Reading an antibody interface, round by round

The target is a GTA-gp10 family protein from Oceanicella sp. SM1341, possibly a single domain of it: MANRLLGETELTVGGRTLRLVMDFNALCEFEEATGRNAVTSAGAFEAGTLTMRELRAFMWAALRRYHPETSLQDAGDLLGSHGEALGRAMGA

The starting antibody Fv, with heavy and light chains each numbered sequentially: VH: QVQLQQSGPGLVKPSQTLSLTCTVAGGSISTRYTSWSWIRQPAGKGLEWIGRILSSGTAYYNPSLKSRVTISVDTSKNQFSLRLSSVTAEDTAVYYCARFIWFGGKFPRNLDVWGKGTTVTVSS VL: AIRMTQSPSSLSASVGDRVTITCQASQDVDIALNWYQQKPGKAPKLLIYVASNLHTGVPSRFSGSGFGTDFTFTISSLQPEDIATYYCQQADELPWTFGQGTKLEIK

In silico complex, binder last:
Amino acid sequence: MANRLLGETELTVGGRTLRLVMDFNALCEFEEATGRNAVTSAGAFEAGTLTMRELRAFMWAALRRYHPETSLQDAGDLLGSHGEALGRAMGA
Amino acid sequence: QVQLQQSGPGLVKPSQTLSLTCTVAGGSISTRYTSWSWIRQPAGKGLEWIGRILSSGTAYYNPSLKSRVTISVDTSKNQFSLRLSSVTAEDTAVYYCARFIWFGGKFPRNLDVWGKGTTVTVSS
Amino acid sequence: AIRMTQSPSSLSASVGDRVTITCQASQDVDIALNWYQQKPGKAPKLLIYVASNLHTGVPSRFSGSGFGTDFTFTISSLQPEDIATYYCQQADELPWTFGQGTKLEIK
Repeated sequence: MANRLLGETELTVGGRTLRLVMDFNALCEFEEATGRNAVTSAGAFEAGTLTMRELRAFMWAALRRYHPETSLQDAGDLLGSHGEALGRAMGA
Repeated sequence: QVQLQQSGPGLVKPSQTLSLTCTVAGGSISTRYTSWSWIRQPAGKGLEWIGRILSSGTAYYNPSLKSRVTISVDTSKNQFSLRLSSVTAEDTAVYYCARFIWFGGKFPRNLDVWGKGTTVTVSS
Repeated sequence: AIRMTQSPSSLSASVGDRVTITCQASQDVDIALNWYQQKPGKAPKLLIYVASNLHTGVPSRFSGSGFGTDFTFTISSLQPEDIATYYCQQADELPWTFGQGTKLEIK
């Protein structure tokens, strides 16, 4: 079960439930994968200026805690079909 | 449904400033995850994105026009505006305002609502 | 700025034909590619967003695909009301940029 107080959210794909969380470790995973500052990049999300590569990396990072087998390609596919879940995880 | 209502003069003399206004109807200009763009199209030619503004007042301008363009927002009137200075005949075009959205429902990232356009002629 | 190149610049096709238009970006834009229809004297209208998603109310004969730099727009069975100019537009990096357009005529 997703805990909204902790920034967790869920999405359902083909009957499977995936849990997204943007915690401290997810932000570290984002920075390691992109070389970008996670706080600055989160601000760019709110301004509508993130590139798709950065959005893909955020989606991937949000899946790391509960779904570490998810690739960047898988995260991109989920972003294309269920991207609203990332917005919820980022505190939208 | 959100609609964009354009206003402003259709005839401008060379070296003057073109000024257009776009009013948001059926919604709020302050809606989260939206920005408000100006786009122009010379007769028989393609589309050129001029710039956009957030309801906070933060703007981004196409580098090709940056020295001459200002976009402003008045949230109390639910309006945003374009000013293009030092116009020449090359600025003759149809000018559109449009909404850009990048979150809400599915994952949008597009110009989903357009004004009807204002034909602006730069002539003596 | 990211340059967007459409092919062809114009084409004529018959009602019922399958029509394909391509769009190439000067750099990788991932899936951030939109398609617009513009009828004479009217504002552009969004048809497809983020490479392949149909905008609300758009007929299913319209479709899009692609990733990275190469994108395709298809009308599966051309209808008389599809006479228009079609534009691709990247939404990956500011400034947003459009293709030069493809004018579609019916024979």

Every structure and outcome here is a computed prediction, and none has been confirmed by experiment.

Round 1. What is your best estimate: does heavy R52L strengthen, weaken or preserve binding?

Result: Preserves it, by this estimate. Heavy Arg52, in CDR-H2, only grazes the target's Ala47 and Thr49. Leucine makes no lasting contact, while heavy Tyr60 picks up both of those target residues and may compensate. The starting design remains the current lead.

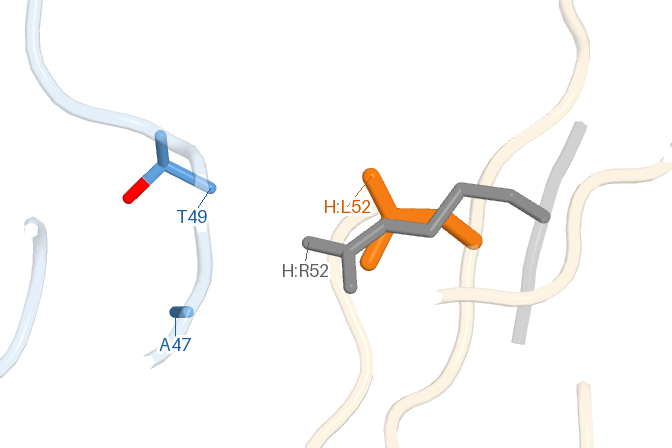
Heavy R52L beside target Ala47 and Thr49, with the old side chain in gray, the new one in orange and target residues in blue. These views use one predicted model apiece and draw its polar contacts as dashes; some don't hold up in repeat predictions, and the text doesn't count them.

Round 2. How should heavy L54I rank against the current lead in predicted binding?

Result: About level, so it is not kept. Heavy Leu54, also in CDR-H2, rests against the target's Ala47, which isoleucine only brushes. The two side chains share size and hydrophobicity, and the exact fit here seems to matter little.

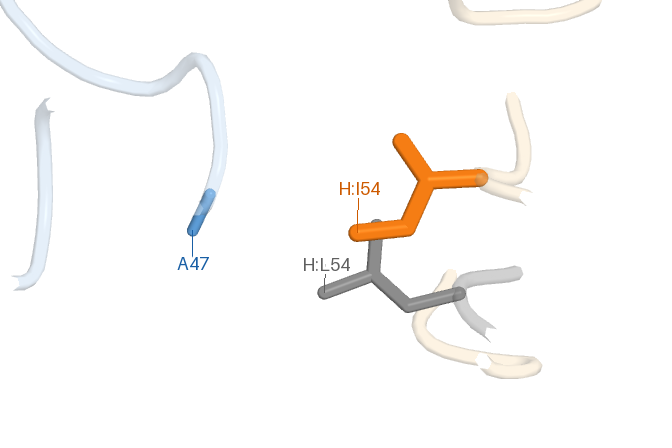
Heavy L54I beside target Ala47.

Round 3. True or false: light D30R is predicted to favor binding.

Result: False; it is predicted to disfavor binding strongly, and is dropped. Light Asp30, in CDR-L1, lies against the target's Met52 and forms a salt bridge with its Arg56. The variant cannot be placed on the target with confidence. Reversing the charge probably turns attraction into repulsion beside the target's Arg53 and Arg56.

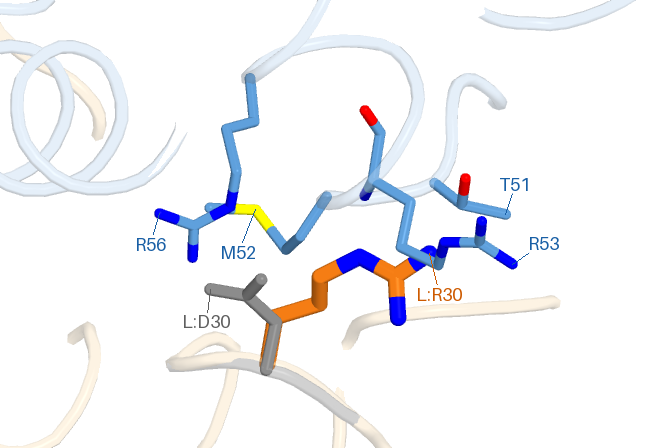
Light D30R, laid onto the earlier design's pose, with target Thr51, Met52, Arg53 and Arg56.

Round 4. Plainly put, is heavy W102I expected to help or harm binding?

Result: Harm, by a wide margin, and it is discarded. Heavy Trp102, in CDR-H3, covers the target's Ala47 and Gly48 and hydrogen-bonds to the backbone of its Phe45. Of these contacts, isoleucine keeps only Gly48. Alanine and glycine leave the backbone exposed, and a short, branched side chain probably covers such a surface less well than a flat ring.

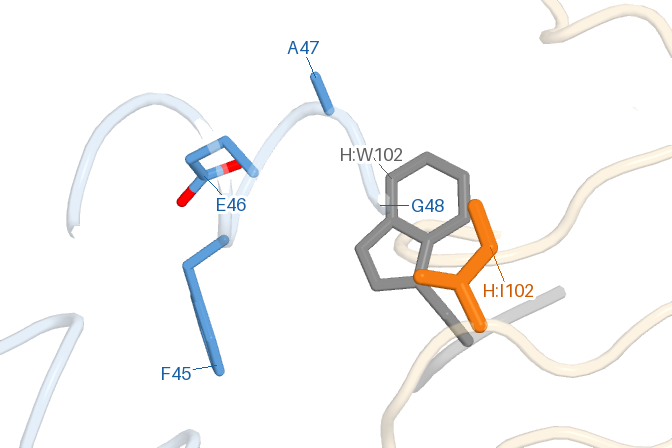
Heavy W102I with target Phe45, Glu46, Ala47 and Gly48.

Round 5. How does light D92S look for predicted binding?

Result: Very poor, and the current lead stays. Light Asp92, in CDR-L3, sits against the target's Thr51 and Met52 and hydrogen-bonds to the Met52 backbone. With serine, no reliable bound arrangement emerges. A carboxylate suits the exposed backbone NH groups at the start of a helix, and a shorter, neutral hydroxyl may be unable to stand in.

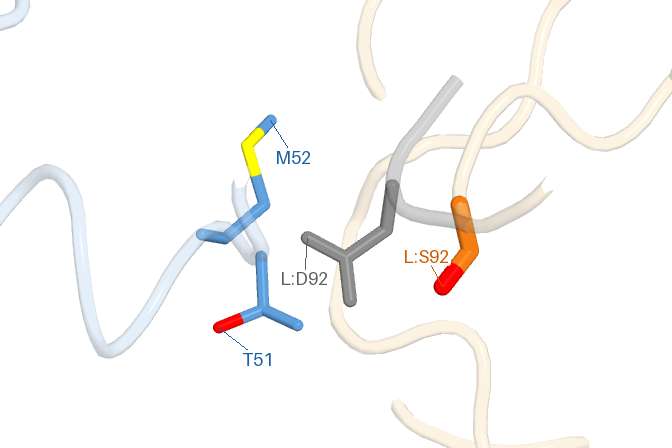
Light D92S with target Thr51 and Met52.

Round 6. Is light D92M predicted to be deleterious to binding?

Result: Yes, severely, and it is set aside. The variant's position on the target is again uncertain. Methionine has ample reach but no charge, and is a poor partner for the backbone of target Met52. Since a small polar residue and a longer hydrophobic one both fare badly, the aspartate's carboxylate is probably what counts.

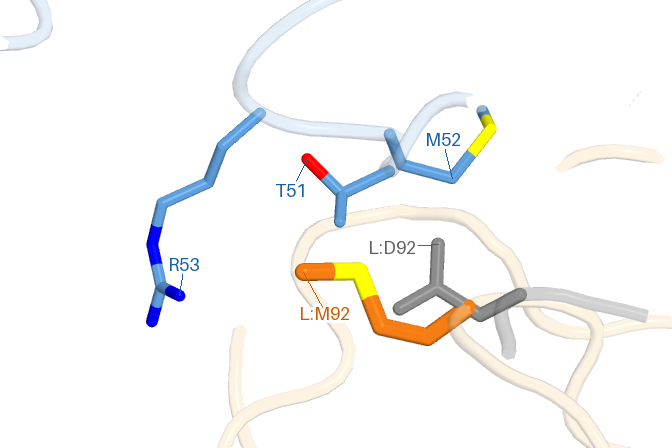
Light D92M with target Thr51, Met52 and Arg53.

Round 7. Would you estimate that light L94N strengthens, weakens or preserves binding?

Result: Weakens it, by this estimate, so leucine stays. Light Leu94, in CDR-L3, just reaches the target's Thr49, as does asparagine. Heavy Arg52 even gains a hydrogen bond to the backbone of target Gly48. These contacts do not explain the decline.

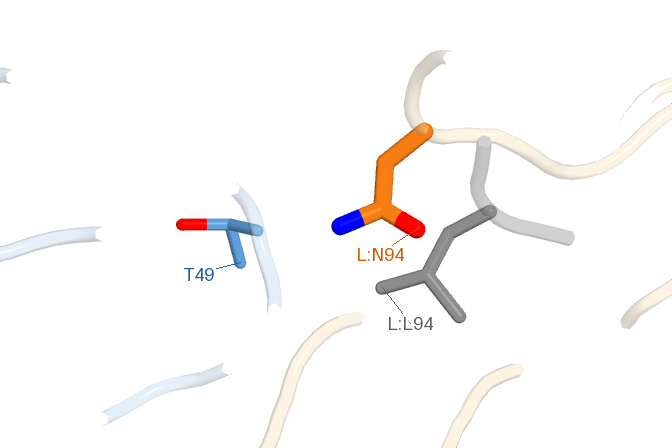
Light L94N beside target Thr49.

Round 8. Where should light V29F rank against the current lead in predicted binding?

Result: Far below it, and it is not adopted. Light Val29, in CDR-L1, skims the target's Met52, whereas phenylalanine skims its Arg53. Next door, light Asp30 loses its contact with target Met52. This position usually points inward to support the loop, so a bulky ring may distort CDR-L1.

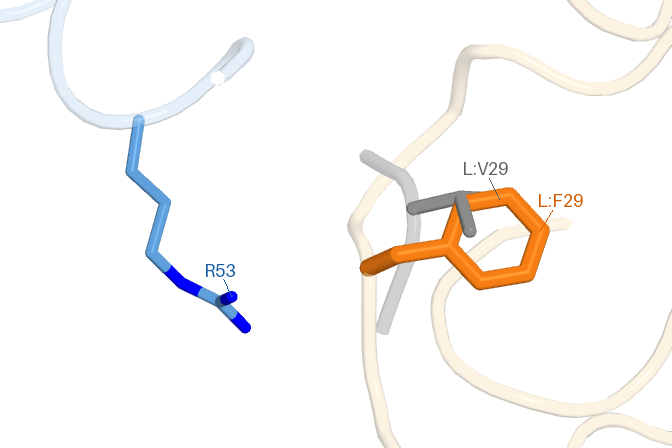
Light V29F beside target Arg53.

Round 9. True or false: heavy F103N is expected to favor binding.

Result: False; predicted binding suffers greatly, and phenylalanine stays. Heavy Phe103, in CDR-H3, leans on the target's Glu84 and Gly87, along a helix. The asparagine variant has no dependable placement. A small polar amide probably cannot replace the broad nonpolar face that the ring presents to this helix.

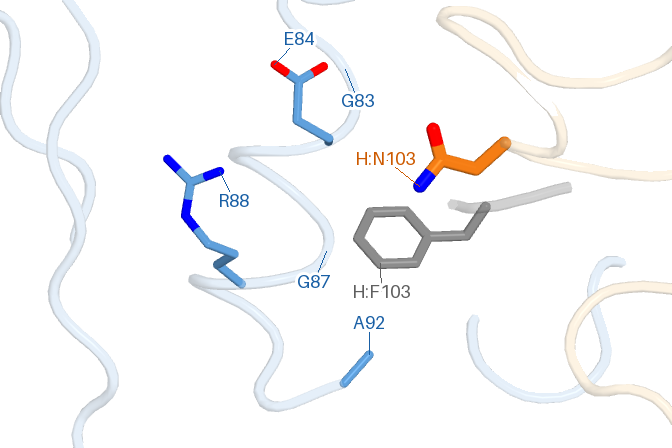
Heavy F103N with target Gly83, Glu84, Gly87, Arg88 and Ala92.

Round 10. Does light I31E help or harm predicted binding?

Result: Neither, really, so the current lead is unchanged. Light Ile31, in CDR-L1, touches the target's Met52, and glutamate keeps only a glancing contact. Tolerance of a charge suggests that this position lies at the rim of the interface, open to water.

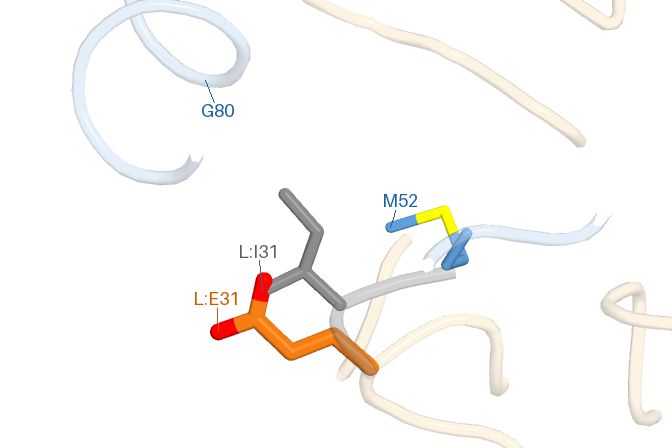
Light I31E with target Met52 and Gly80.

Round 11. How does heavy W102F look for predicted binding?

Result: Promising; it improves, and the variant becomes the current lead. Phenylalanine gives up tryptophan's hydrogen bond to the backbone of target Phe45 but still covers target Ala47 and Gly48. Set beside the isoleucine of round 4, this suggests that a flat aromatic ring matters more than the hydrogen bond.

Heavy Phe103 also trades target Glu84 for Leu55, Leu79 and Gly83. The same shift appears in round 10 without benefit, so it cannot by itself explain the gain.

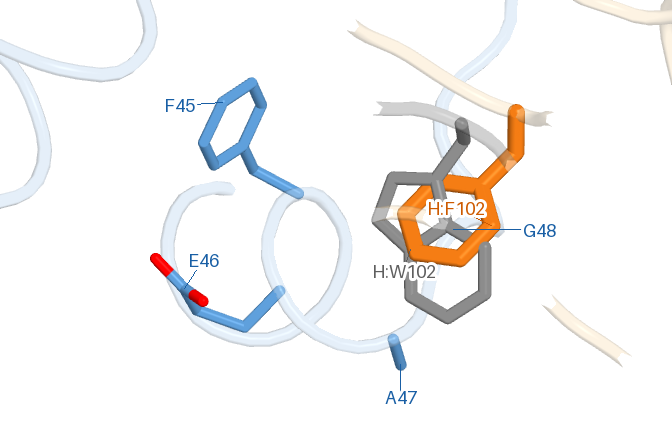
Heavy W102F with target Phe45, Glu46, Ala47 and Gly48.

Round 12. Is light A32V expected to be deleterious to binding?

Result: Yes, and it is not carried forward. Light Ala32, in CDR-L1, contacts the target's Met52. Valine does too, but heavy Arg109 and light Ile31 both lose their contact with that methionine. The extra bulk seems to crowd a site that several binder residues share.

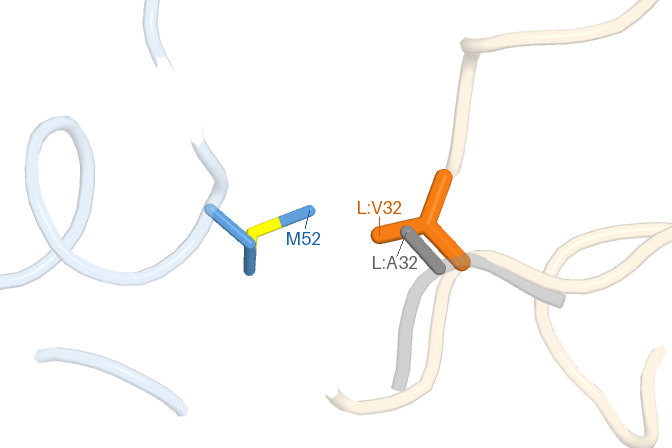
Light A32V beside target Met52.

Round 13. At your best estimate, does heavy R52M strengthen, weaken or preserve binding?

Result: Preserves it, by this estimate, and arginine is retained. In the current lead, heavy Arg52 hydrogen-bonds to the backbone of target Ala47. Methionine merely brushes target Ala47 and Thr49, while heavy Tyr60 gains contact with that alanine. As in round 1, the arginine appears dispensable.

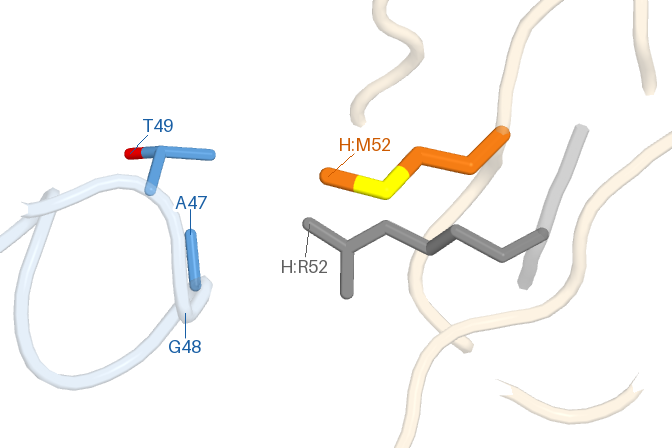
Heavy R52M with target Ala47, Gly48 and Thr49.

Round 14. How should heavy G104N rank against the current lead in predicted binding?

Result: Roughly level, and glycine stays. Neither residue at this CDR-H3 position holds a contact with the target, but the neighbors shift. Heavy Gly105 gains a backbone-to-backbone hydrogen bond with target Glu84, and heavy Phe107 reaches target Phe45 and Gly83. Meanwhile heavy Phe103 loses target Leu55, Leu79 and Leu86. The gains and losses may simply cancel.

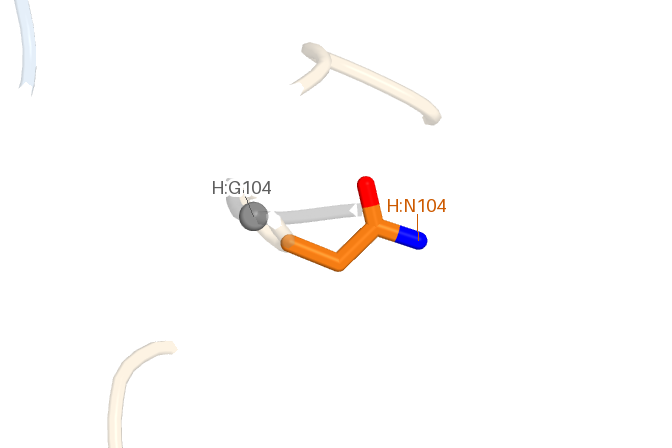
Heavy G104N, with the old binder laid onto the new pose and no target residue close enough to be drawn.

Round 15. True or false: heavy R32N is predicted to favor binding.

Result: False; it is predicted to disfavor binding, and is dropped. Heavy Arg32, in CDR-H1, forms a salt bridge with target Glu46 in the starting design, but in the current lead it only grazes target Gly87. Asparagine has no persistent contact. So small a change does not account for the decline, though the lost positive charge may play a part.

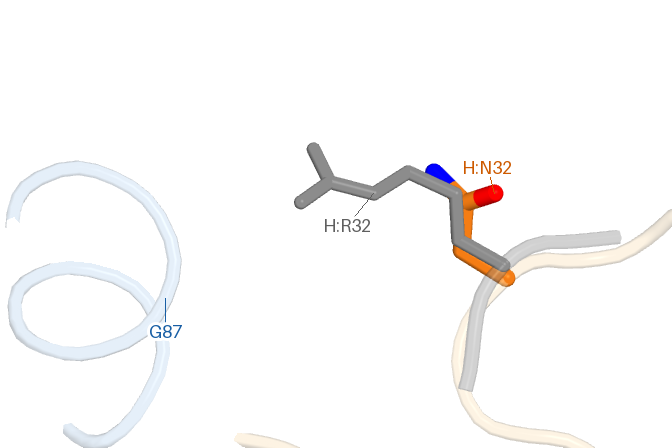
Heavy R32N beside target Gly87.

Round 16. In plain terms, is heavy F103M expected to help or harm binding?

Result: Harm, so the current lead holds. Heavy Phe103 now nestles among the target's Phe45, Leu55, Leu79, Gly83, Leu86 and Gly87. Methionine keeps Phe45, Leu55 and Gly83 but lets go of the rest. Together with the asparagine of round 9, this suggests that the pocket needs both hydrophobic character and the breadth of a ring.

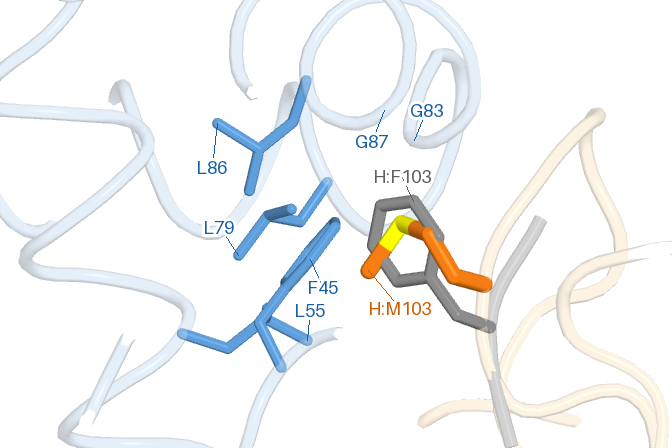
Heavy F103M with target Phe45, Leu55, Leu79, Gly83, Leu86 and Gly87.

Round 17. How does heavy F107L look for predicted binding?

Result: Promising; it improves, and the variant takes over as the current lead. Heavy Phe107, in CDR-H3, contacts the target's Met52, Leu55, Leu79 and Gly83 in the starting design, but after W102F it rests only on target Gly80. Leucine regains Met52 and Leu79. The smaller side chain may fit better now that heavy Phe103 occupies part of that hydrophobic patch.

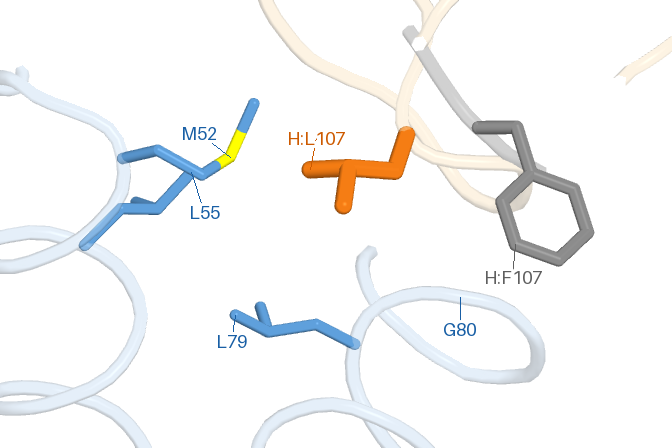
Heavy F107L with target Met52, Leu55, Leu79 and Gly80.

The best design overall carries heavy W102F and F107L. It is predicted to bind better than the starting design, with moderate confidence in the modelled interface.

Its sequence is: VH: QVQLQQSGPGLVKPSQTLSLTCTVAGGSISTRYTSWSWIRQPAGKGLEWIGRILSSGTAYYNPSLKSRVTISVDTSKNQFSLRLSSVTAEDTAVYYCARFIFFGGKLPRNLDVWGKGTTVTVSS VL: AIRMTQSPSSLSASVGDRVTITCQASQDVDIALNWYQQKPGKAPKLLIYVASNLHTGVPSRFSGSGFGTDFTFTISSLQPEDIATYYCQQADELPWTFGQGTKLEIK

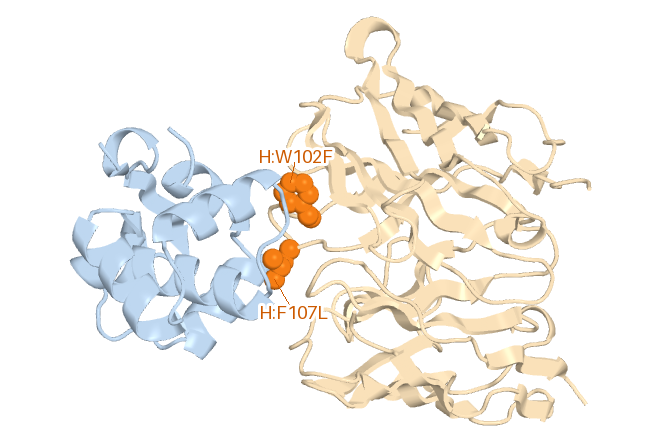
The whole final complex, with the target in pale blue, the binder in pale orange and the side chains that differ from the start as orange spheres.

On this target, the predictions favor a hydrophobic CDR-H3 alongside acidic light-chain loops. Heavy 102 does best with phenylalanine over target Ala47 and Gly48. Heavy 103 wants its aromatic ring in the pocket formed by target Phe45, Leu55, Leu79, Gly83 and Leu86. Beside that pair, heavy 107 prefers leucine against target Met52 and Leu79.

Around target Met52, the predictions favor light Asp92 for the backbone hydrogen bond, a small alanine at light 32, and light Asp30, which in the final design forms salt bridges with target Arg53 and Arg56. Light Asp28 also pairs with target Arg53, and heavy Arg109 hydrogen-bonds to the backbone of target Leu50, though neither is tested by mutation.

The predictions argue against a positive charge at light 30, losing the carboxylate at light 92, added bulk at light 29 or 32, and giving up the ring at heavy 102 or 103. They also favor keeping heavy Arg32 and light Leu94, for reasons the contacts leave unclear. Heavy 52, 54 and 104 and light 31 tolerate the mutations tried, with no clear predicted gain.